# Nanobody swaps against a bacterial DUF2249 domain-containing protein

Target, a DUF2249 domain-containing protein: MEIQLDVSMLEPCEPLEQVLEAIGKLASGDYLRVFHRREPHLLYPMLEKCGFSWQCLDDSSGGYEIYIWKSGDVTAARDVAAATP

Starting nanobody, numbered sequentially along the chain: QVQLQESGGGLVQPGGSLRLSCAASGTTFSTNNVGWYRQAPGKERELVASIIFSIFIFYAESVEGRFTISRDNVKNTLYLQMNSLKPEDTAMYYCRDINTKSWGQGTQVTVSS

Predicted complex (target, then binder):
Amino acid sequence: MEIQLDVSMLEPCEPLEQVLEAIGKLASGDYLRVFHRREPHLLYPMLEKCGFSWQCLDDSSGGYEIYIWKSGDVTAARDVAAATP
Amino acid sequence: QVQLQESGGGLVQPGGSLRLSCAASGTTFSTNNVGWYRQAPGKERELVASIIFSIFIFYAESVEGRFTISRDNVKNTLYLQMNSLKPEDTAMYYCRDINTKSWGQGTQVTVSS
């Protein structure tokens, strides 16, 4: 199931922290879709270290969408592939 | 009420060492996401080191290999050991309990020759 998290209007540092909180609650078979104003380069090494996979897409208005799921979650990975271009 | 109190900052020469401490009350560091952030004049506050999900430790690239985050669960205290300090490490350092969204007041670290 897609869990949406919009952090595009938050102050610096807060988007990273909210994503960390959300992935800590992420259930098997679910994935996050994060809406972000800037590309969150610092987030990606943390996701790798904590066992999460991700895909970042530019939107047409200059923002970013980051899809995040547990590494090895075949259901979530398939659903993300179906939800992305 | 969550209270975070940083200490251990100061003036050191390049190559020197400092150990920062953050004593906490009203929260439990052992179960929360916690970290050290810093802010140099004219710059945005940035994450320096963190303990995430109780066991994962992350460092900013600029400090990896020189800084060590640790905690004492009995004293409910977070530490940052800073070795091989450089002038670019000069900043106000802040303790953060990420789960409660709490900040300490900060402790100044100045590295100058």
């Amino acid at each position: 199931m897609e869990i949406q998290l919009d952090v595009s209007m938050l102050e610096p540092c807060e988007p990273l922290e909210q994503v960390l909180e959300a992935i800590g609650k992420l259930a098997s078979g679910d994935y996050l879709r994060v809406f972000h104003r800037r590309e969150p380069h610092l987030l990606y090494p943390m996701l790798e270290k904590c066992g999460f996979s991700w895909q970042c897409l530019d939107d047409s208005s200059g923002g970013y969408e980051i899809y995040i799921w547990k590494s090895g979650d075949v259901t979530a990975a398939r659903d993300v592939a179906a939800a992305t271009p | 009420q969550v209270q975070l109190q940083e200490s251990g900052g100061g003036l050191v020469q390049p190559g020197g060492s400092l150990r920062l401490s953050c004593a906490a009350s009203g929260t439990t560091f052992s179960t929360n996401n916690v970290g050290w952030y810093r802010q140099a004049p004219g710059k945005e506050r940035e994450l320096v080191a963190s303990i995430i999900f109780s066991i994962f430790i992350f460092y900013a690239e600029s400090v990896e290999g020189r800084f060590t985050i640790s905690r004492d669960n009995v004293k409910n205290t977070l530490y940052l050991q800073m070795n091989s300090l450089k002038p670019e490490d000069t900043a106000m350092y802040y303790c953060r309990d990420i789960n409660t969204k709490s900040w300490g007041q900060g402790t100044q670290v100045t590295v100058s020759s």

All structures and binding outcomes here were predicted by computation, and none was measured.

## N33Y

N33Y, in CDR1, was predicted to weaken binding relative to the starting design. The small, polar asparagine had only grazed target L20, and with tyrosine the model found no reliable pose. The ring may have been too bulky for this spot.

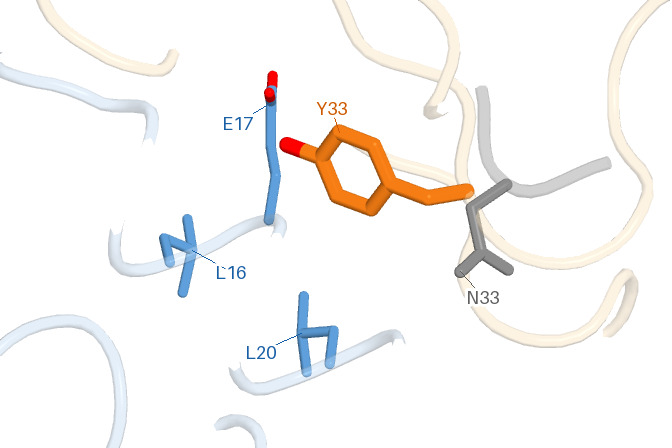
N33Y near target L16, E17 and L20, with the old side chain in gray, the new one in orange and target residues in blue. Only one of the repeated predictions is pictured each time, with dashes for its possible hydrogen bonds; the text goes by what most predictions agree on, which may be fewer bonds.

## F56Y + I98Y + N99R

F56Y in CDR2, with I98Y and N99R in CDR3, was predicted to boost binding, and this variant became the running best. Y56 lay against target K49 and C50, as phenylalanine had. Y98 kept isoleucine's contact with target E17 and reached E21 too. R99 brushed E21, where asparagine had made no lasting contact.

Binder N33 also gained a hydrogen bond to E21, and binder R96 packed against its salt-bridge partner E17. Polar and positive groups plausibly suited these glutamates, though no swap could be credited alone.

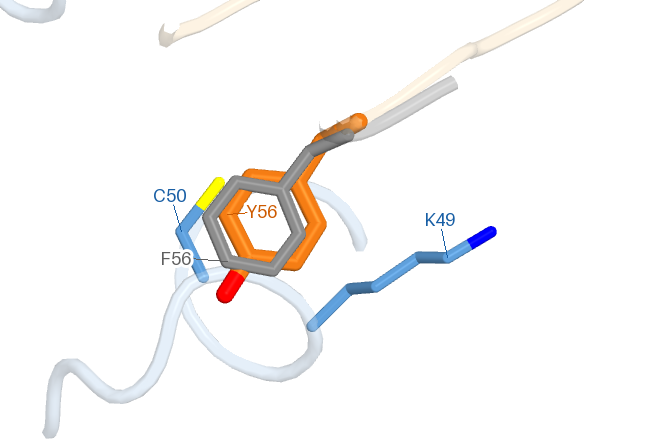
F56Y beside target K49 and C50.

## Y56F + Y98A

Y56F + Y98A was less likely to bind than the running best, by the model. F56 kept the contacts with target K49 and C50, and binder I52 gained one with C50. Alanine at 98 still touched target E17 but no longer reached E21, and binder N33 lost its hydrogen bond there. The looser hold on E21 was a plausible cause.

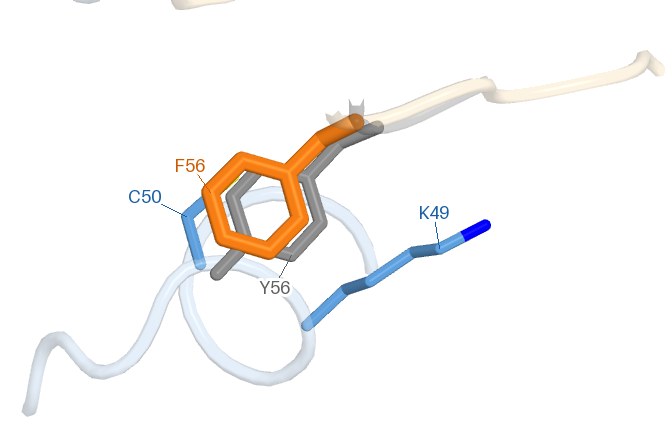
Y56F next to target K49 and C50.

## N33I + R96E

N33I, paired with R96E in CDR3, was predicted to impair binding severely. No dependable pose emerged. Isoleucine could not supply asparagine's hydrogen bond to target E21, and glutamate put a negative charge where arginine had formed a salt bridge with target E17. Either change could have been costly on this acidic surface.

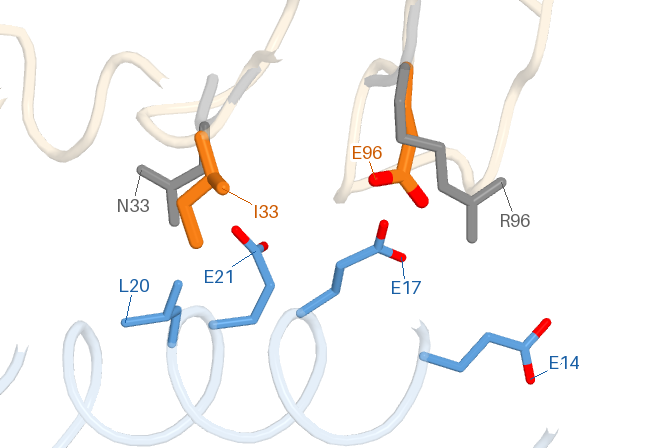
N33I and R96E laid onto the earlier design's pose, with target E14, E17, L20 and E21.

## N33F + I57V + R99N

The model made N33F + I57V + R99N far less likely to bind. F33 rested on target E17 and L20 in place of the hydrogen bond to E21, and N99 lost arginine's light touch on E21. In CDR2, V57 made a backbone hydrogen bond to target K49, which isoleucine had only skimmed.

Among the binder's other residues, N32 packed against and hydrogen-bonded to E21, L47 met target L42, and F58 left target K49 and C50. The new contacts evidently did not make up for what was disturbed.

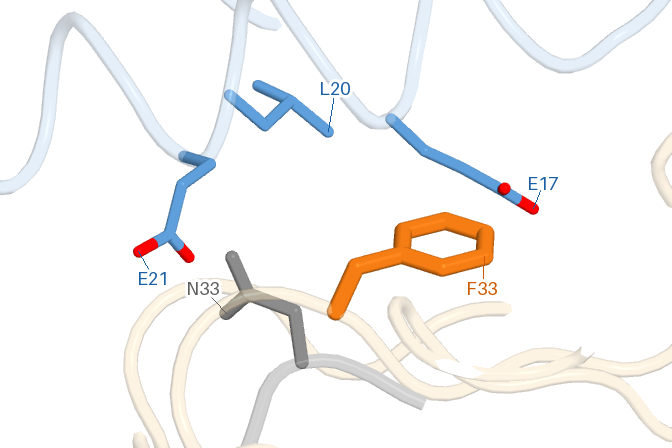
N33F with target E17, L20 and E21.

## F58A + Y98L + R99Y

F58A in CDR2, together with Y98L and R99Y, was predicted to diminish binding sharply. The model could not place this variant with confidence. Alanine removed a ring that had covered target M46, K49 and C50, while the CDR3 swaps took away the tyrosine on target E17 and E21 and the positive charge near E21. Both the hydrophobic and the polar contacts probably suffered.

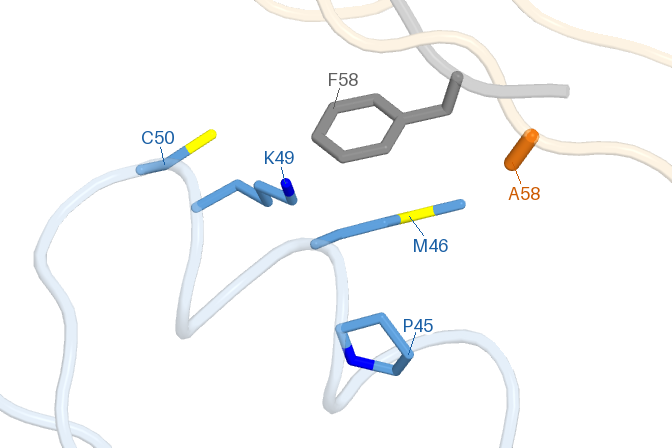
F58A near target P45, M46, K49 and C50.

## N33H + Y98R + R99Y

For N33H + Y98R + R99Y, the prediction was greatly weakened binding. All three original residues had touched target E21, and without them the pose was uncertain. Arginine at 98 might seem a match for the target's glutamates, but keeping a positive charge in CDR3 was not enough in this combination.

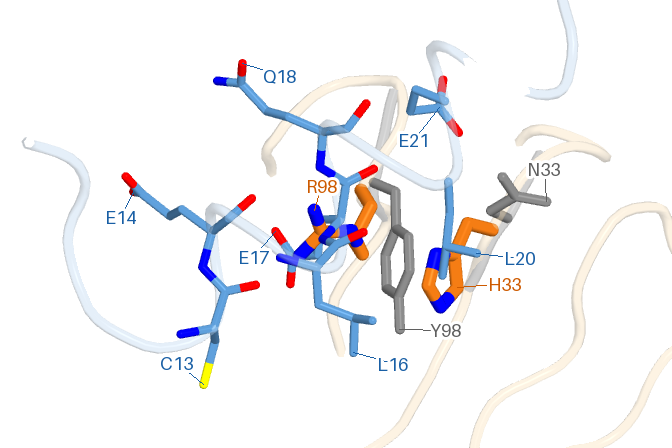
Y98R and N33H laid onto the earlier design's pose, near target residues including E17, L20 and E21.

## F29L + I52F + I57T

F29L in CDR1, with I52F and I57T in CDR2, was predicted to strengthen binding, giving a new running best. Position 29 had no steady target contact before or after. Isoleucine at 52 had packed only on target L20, whereas phenylalanine also reached M46, K49 and C50. T57 turned a glancing contact with K49 into a backbone hydrogen bond.

Binder F58 gave up K49 and C50, while binder Y37 and Y98 added packing on target E17 and L20, respectively. The larger ring at 52 probably filled the hydrophobic surface between the target's helices better, although its share was not isolated.

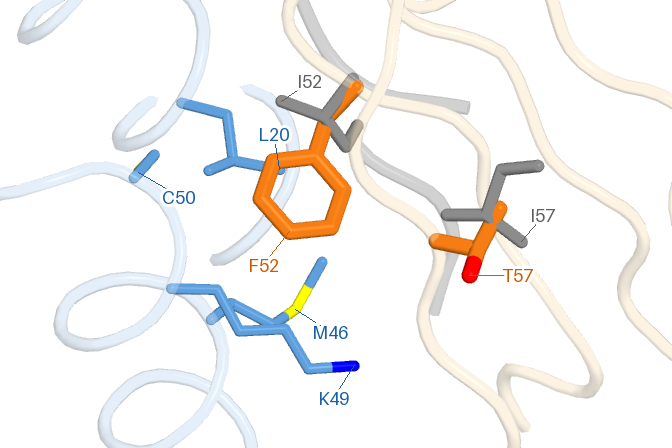
I52F and I57T with target L20, M46, K49 and C50.

## K101P

K101P, in CDR3, was predicted to improve binding and was carried into the running best. Lysine had made no steady target contact, and proline only brushed target E17, so the contacts explained little. Proline restricts the backbone and may have steadied the loop.

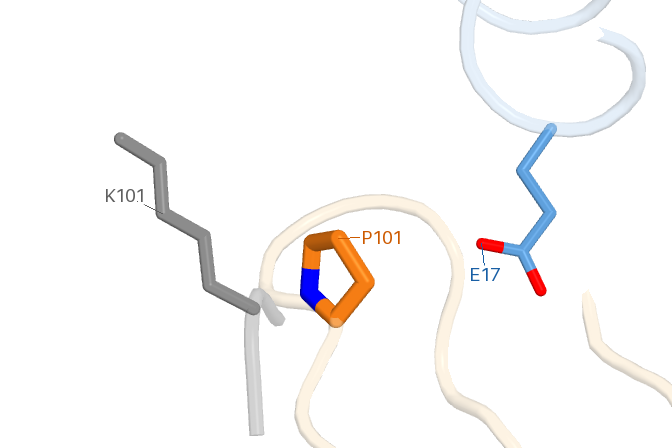
K101P near target E17.

## Y56F + T57I + R99G

Y56F + T57I + R99G was predicted to diminish binding. F56 stayed on target K49 and C50, G99 grazed target E21 as arginine had, and binder F58 picked up target P45. I57, however, lost the backbone hydrogen bond to K49. Valine had allowed that bond earlier, so it probably depended on how the loop sat and did not need threonine's hydroxyl. Its loss, or that of the charge at 99, may have mattered.

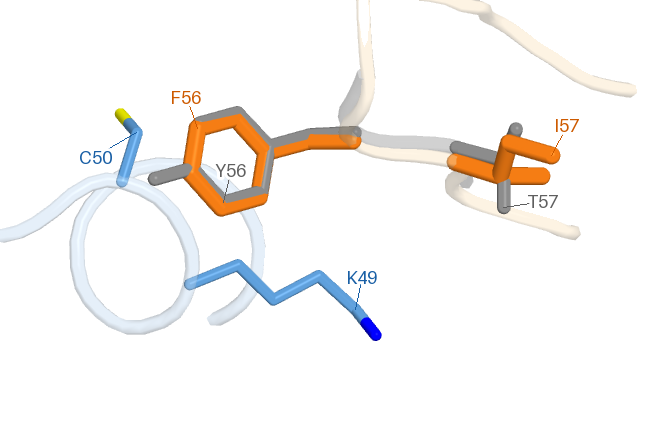
Y56F and T57I beside target K49 and C50.

## F52E + Y56V + F58N

By the model, F52E + Y56V + F58N was much less likely to bind. The swaps stripped CDR2 of three rings that together had covered target L20, M46, K49 and C50, and no convincing pose remained. Burying glutamate and asparagine against a largely hydrophobic patch would be expected to cost energy, and valine offered less surface than tyrosine.

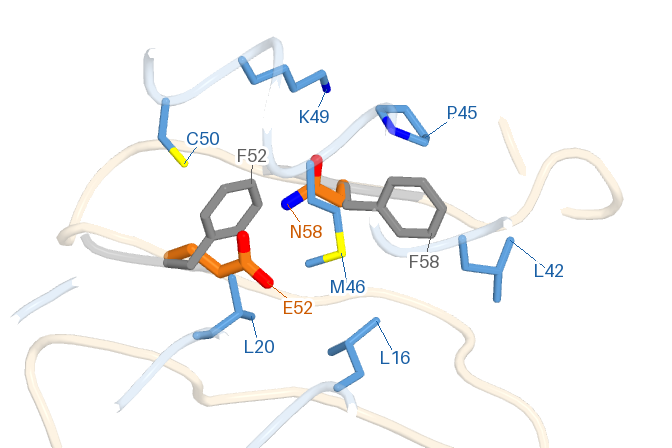
F52E and F58N laid onto the earlier design's pose, with target residues including L20, M46, K49 and C50.

## N33Y + F53M + F58L

N33Y, combined with F53M and F58L in CDR2, was predicted to impair binding heavily. The modelled pose was unreliable. Binder F53 had lain across target L20, I23, G24 and C50, F58 on M46, and N33 had hydrogen-bonded to E21. Methionine and leucine kept the hydrophobicity but may have lacked the flat shape of the rings. N33Y had already been unfavorable alone, which left their share unclear.

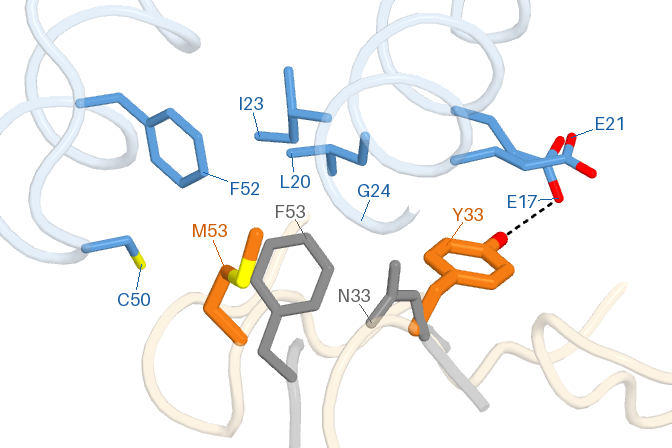
F53M and N33Y with target residues including L20, E21, I23, G24 and C50.

## Y56F + Y98S + R99D

Binding was predicted to weaken with Y56F + Y98S + R99D. F56 again held target K49 and C50. Tyrosine at 98 had spanned target E17, L20 and E21, but serine kept only E21. D99 lost contact with the target, plausibly because E21 repelled its negative charge.

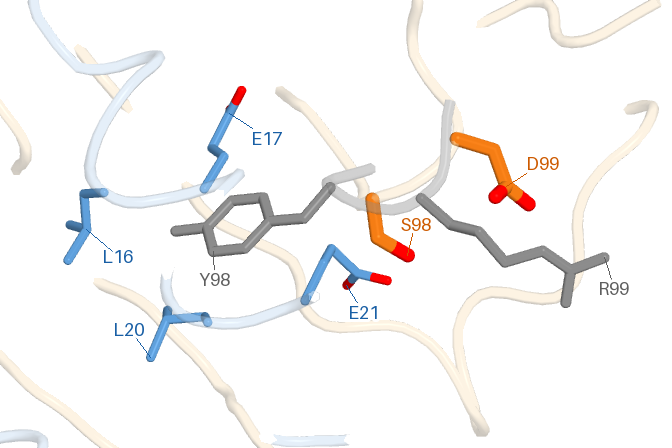
Y98S and R99D near target L16, E17, L20 and E21.

## F58G

F58G alone was predicted to diminish binding greatly. Phenylalanine had packed on target M46, whereas glycine merely skimmed K49. Binder L47 gained contact with target L42, but binder Y98 came off E21. This single swap showed how much the prediction depended on F58, probably because the ring covered hydrophobic surface, though glycine may also have loosened the backbone.

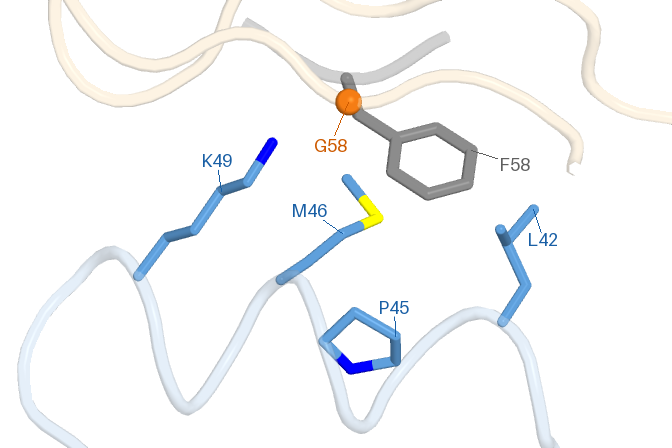
F58G with target L42, P45, M46 and K49.

## F53Q + Y56L + Y98H

F53Q + Y56L + Y98H came out far less likely to bind, by the model. No trustworthy pose was found. Glutamine brought a polar amide to the nonpolar surface around target I23 and G24, leucine replaced the ring on K49 and C50, and histidine offered a smaller ring to E17, L20 and E21. Poorer packing at any of these sites could have contributed.

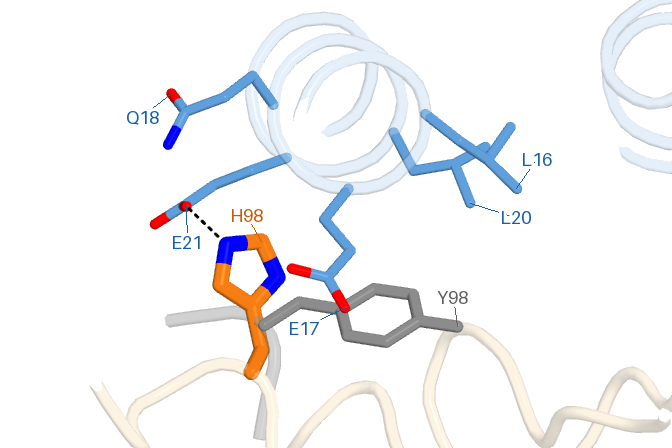
Y98H near target residues including E17, L20 and E21.

## N32H + S50T

N32H in CDR1 and S50T in CDR2 were together predicted to boost binding, and both joined the running best. Neither residue at 32 made steady contact with the target. Serine at 50 had hardly reached target M46, but threonine packed against it, and binder F58 gained target P45. The added methyl group may have filled a small gap, although an indirect effect of H32 could not be excluded.

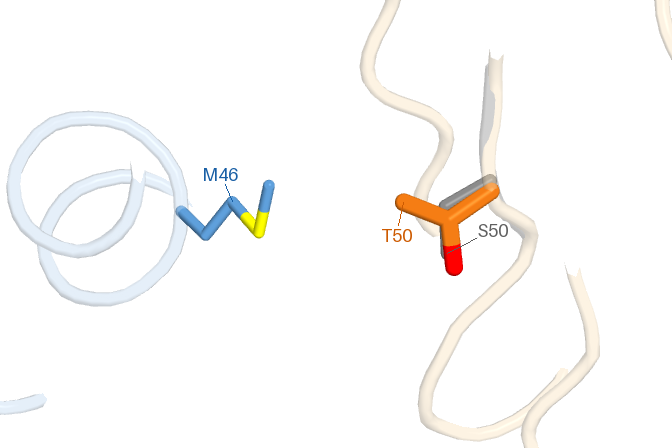
S50T beside target M46.

## N33H + F52V + R99K

N33H + F52V + R99K was predicted to weaken binding substantially. H33 packed on target L20 and E21 and hydrogen-bonded to the L20 backbone, but lost asparagine's bond to E21. V52 kept L20 and gave up target M46, K49 and C50. Arginine at 99 had formed a salt bridge with E21 in the running best, whereas lysine only grazed it.

Binder T50 lost M46, T57 lost its bond to K49, and F58 left target L42 for K49, while binder F53 met the target's own F52. The smaller side chain at binder position 52 may have unsettled the CDR2 packing.

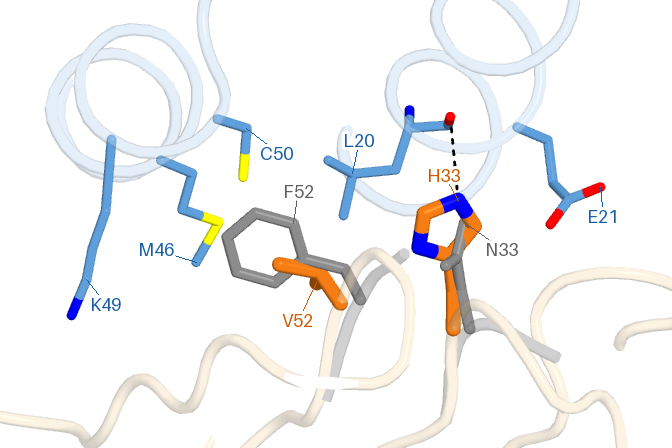
F52V and N33H with target L20, E21, M46, K49 and C50.

## Y56F + R96K

Y56F + R96K was predicted to impair binding. F56 retained target K49 and C50, and K96 kept the salt bridge to target E17 while also packing against it. Framework residue W103 of the binder, however, lost its hydrogen bond to target E14. Lysine may have shifted the local geometry, but the missing hydroxyl at 56 could equally have mattered.

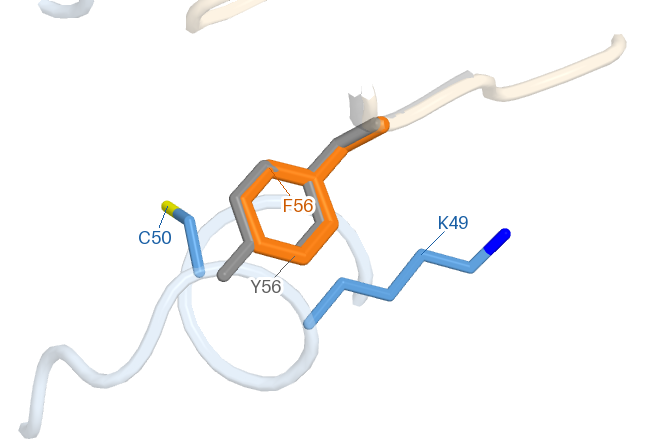
Y56F alongside target K49 and C50.

## The final design

The best design overall carried F29L + N32H + S50T + I52F + F56Y + I57T + I98Y + N99R + K101P. It had a confidently modelled interface and was predicted to bind far more strongly than the starting nanobody.

Final sequence: QVQLQESGGGLVQPGGSLRLSCAASGTTLSTHNVGWYRQAPGKERELVATIFFSIYTFYAESVEGRFTISRDNVKNTLYLQMNSLKPEDTAMYYCRDYRTPSWGQGTQVTVSS

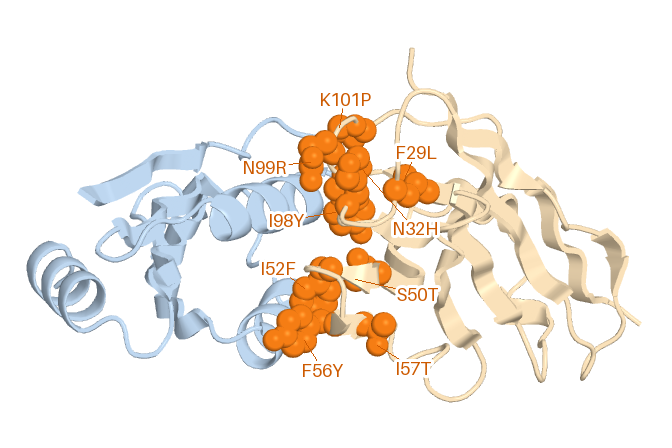
The final complex, with the target in pale blue, the binder in pale orange and side chains that differ from the start as orange spheres.

## What the predictions favored against this target

The predictions favored aromatic rings over the target's hydrophobic helical surface. Binder F52 covered L20, M46, K49 and C50, F53 covered L20, I23, G24 and C50, and F58 covered L42, P45 and M46. Binder T50 added packing on M46, Y56 lay on K49 and C50, and the backbone of T57 hydrogen-bonded to K49. Every variant that restored phenylalanine at 56 was predicted to weaken binding, though that swap was never tried alone.

At the target's acidic patch, the model preferred hydrogen-bond donors and positive charge. Binder R96 paired with E17 and R99 with E21, the small N33 hydrogen-bonded to E21, and Y98 spanned E17, L20 and E21. Proline was favored over lysine at binder position 101. The framework contributed as well: Y37 and W103 hydrogen-bonded to target E17 and E14, Y37 and R45 packed on C13, and E44 lay on P12 and formed a salt bridge with R38.

The predictions argued against bulkier or nonpolar residues at binder position 33, smaller or polar ones at 52, 53 and 58, losing the tyrosine at 98, and acidic residues at 96 or 99. Even variants with lysine in place of either arginine fared worse. Of these warnings, only N33Y and F58G rested on single swaps, and the others were inferred from combinations.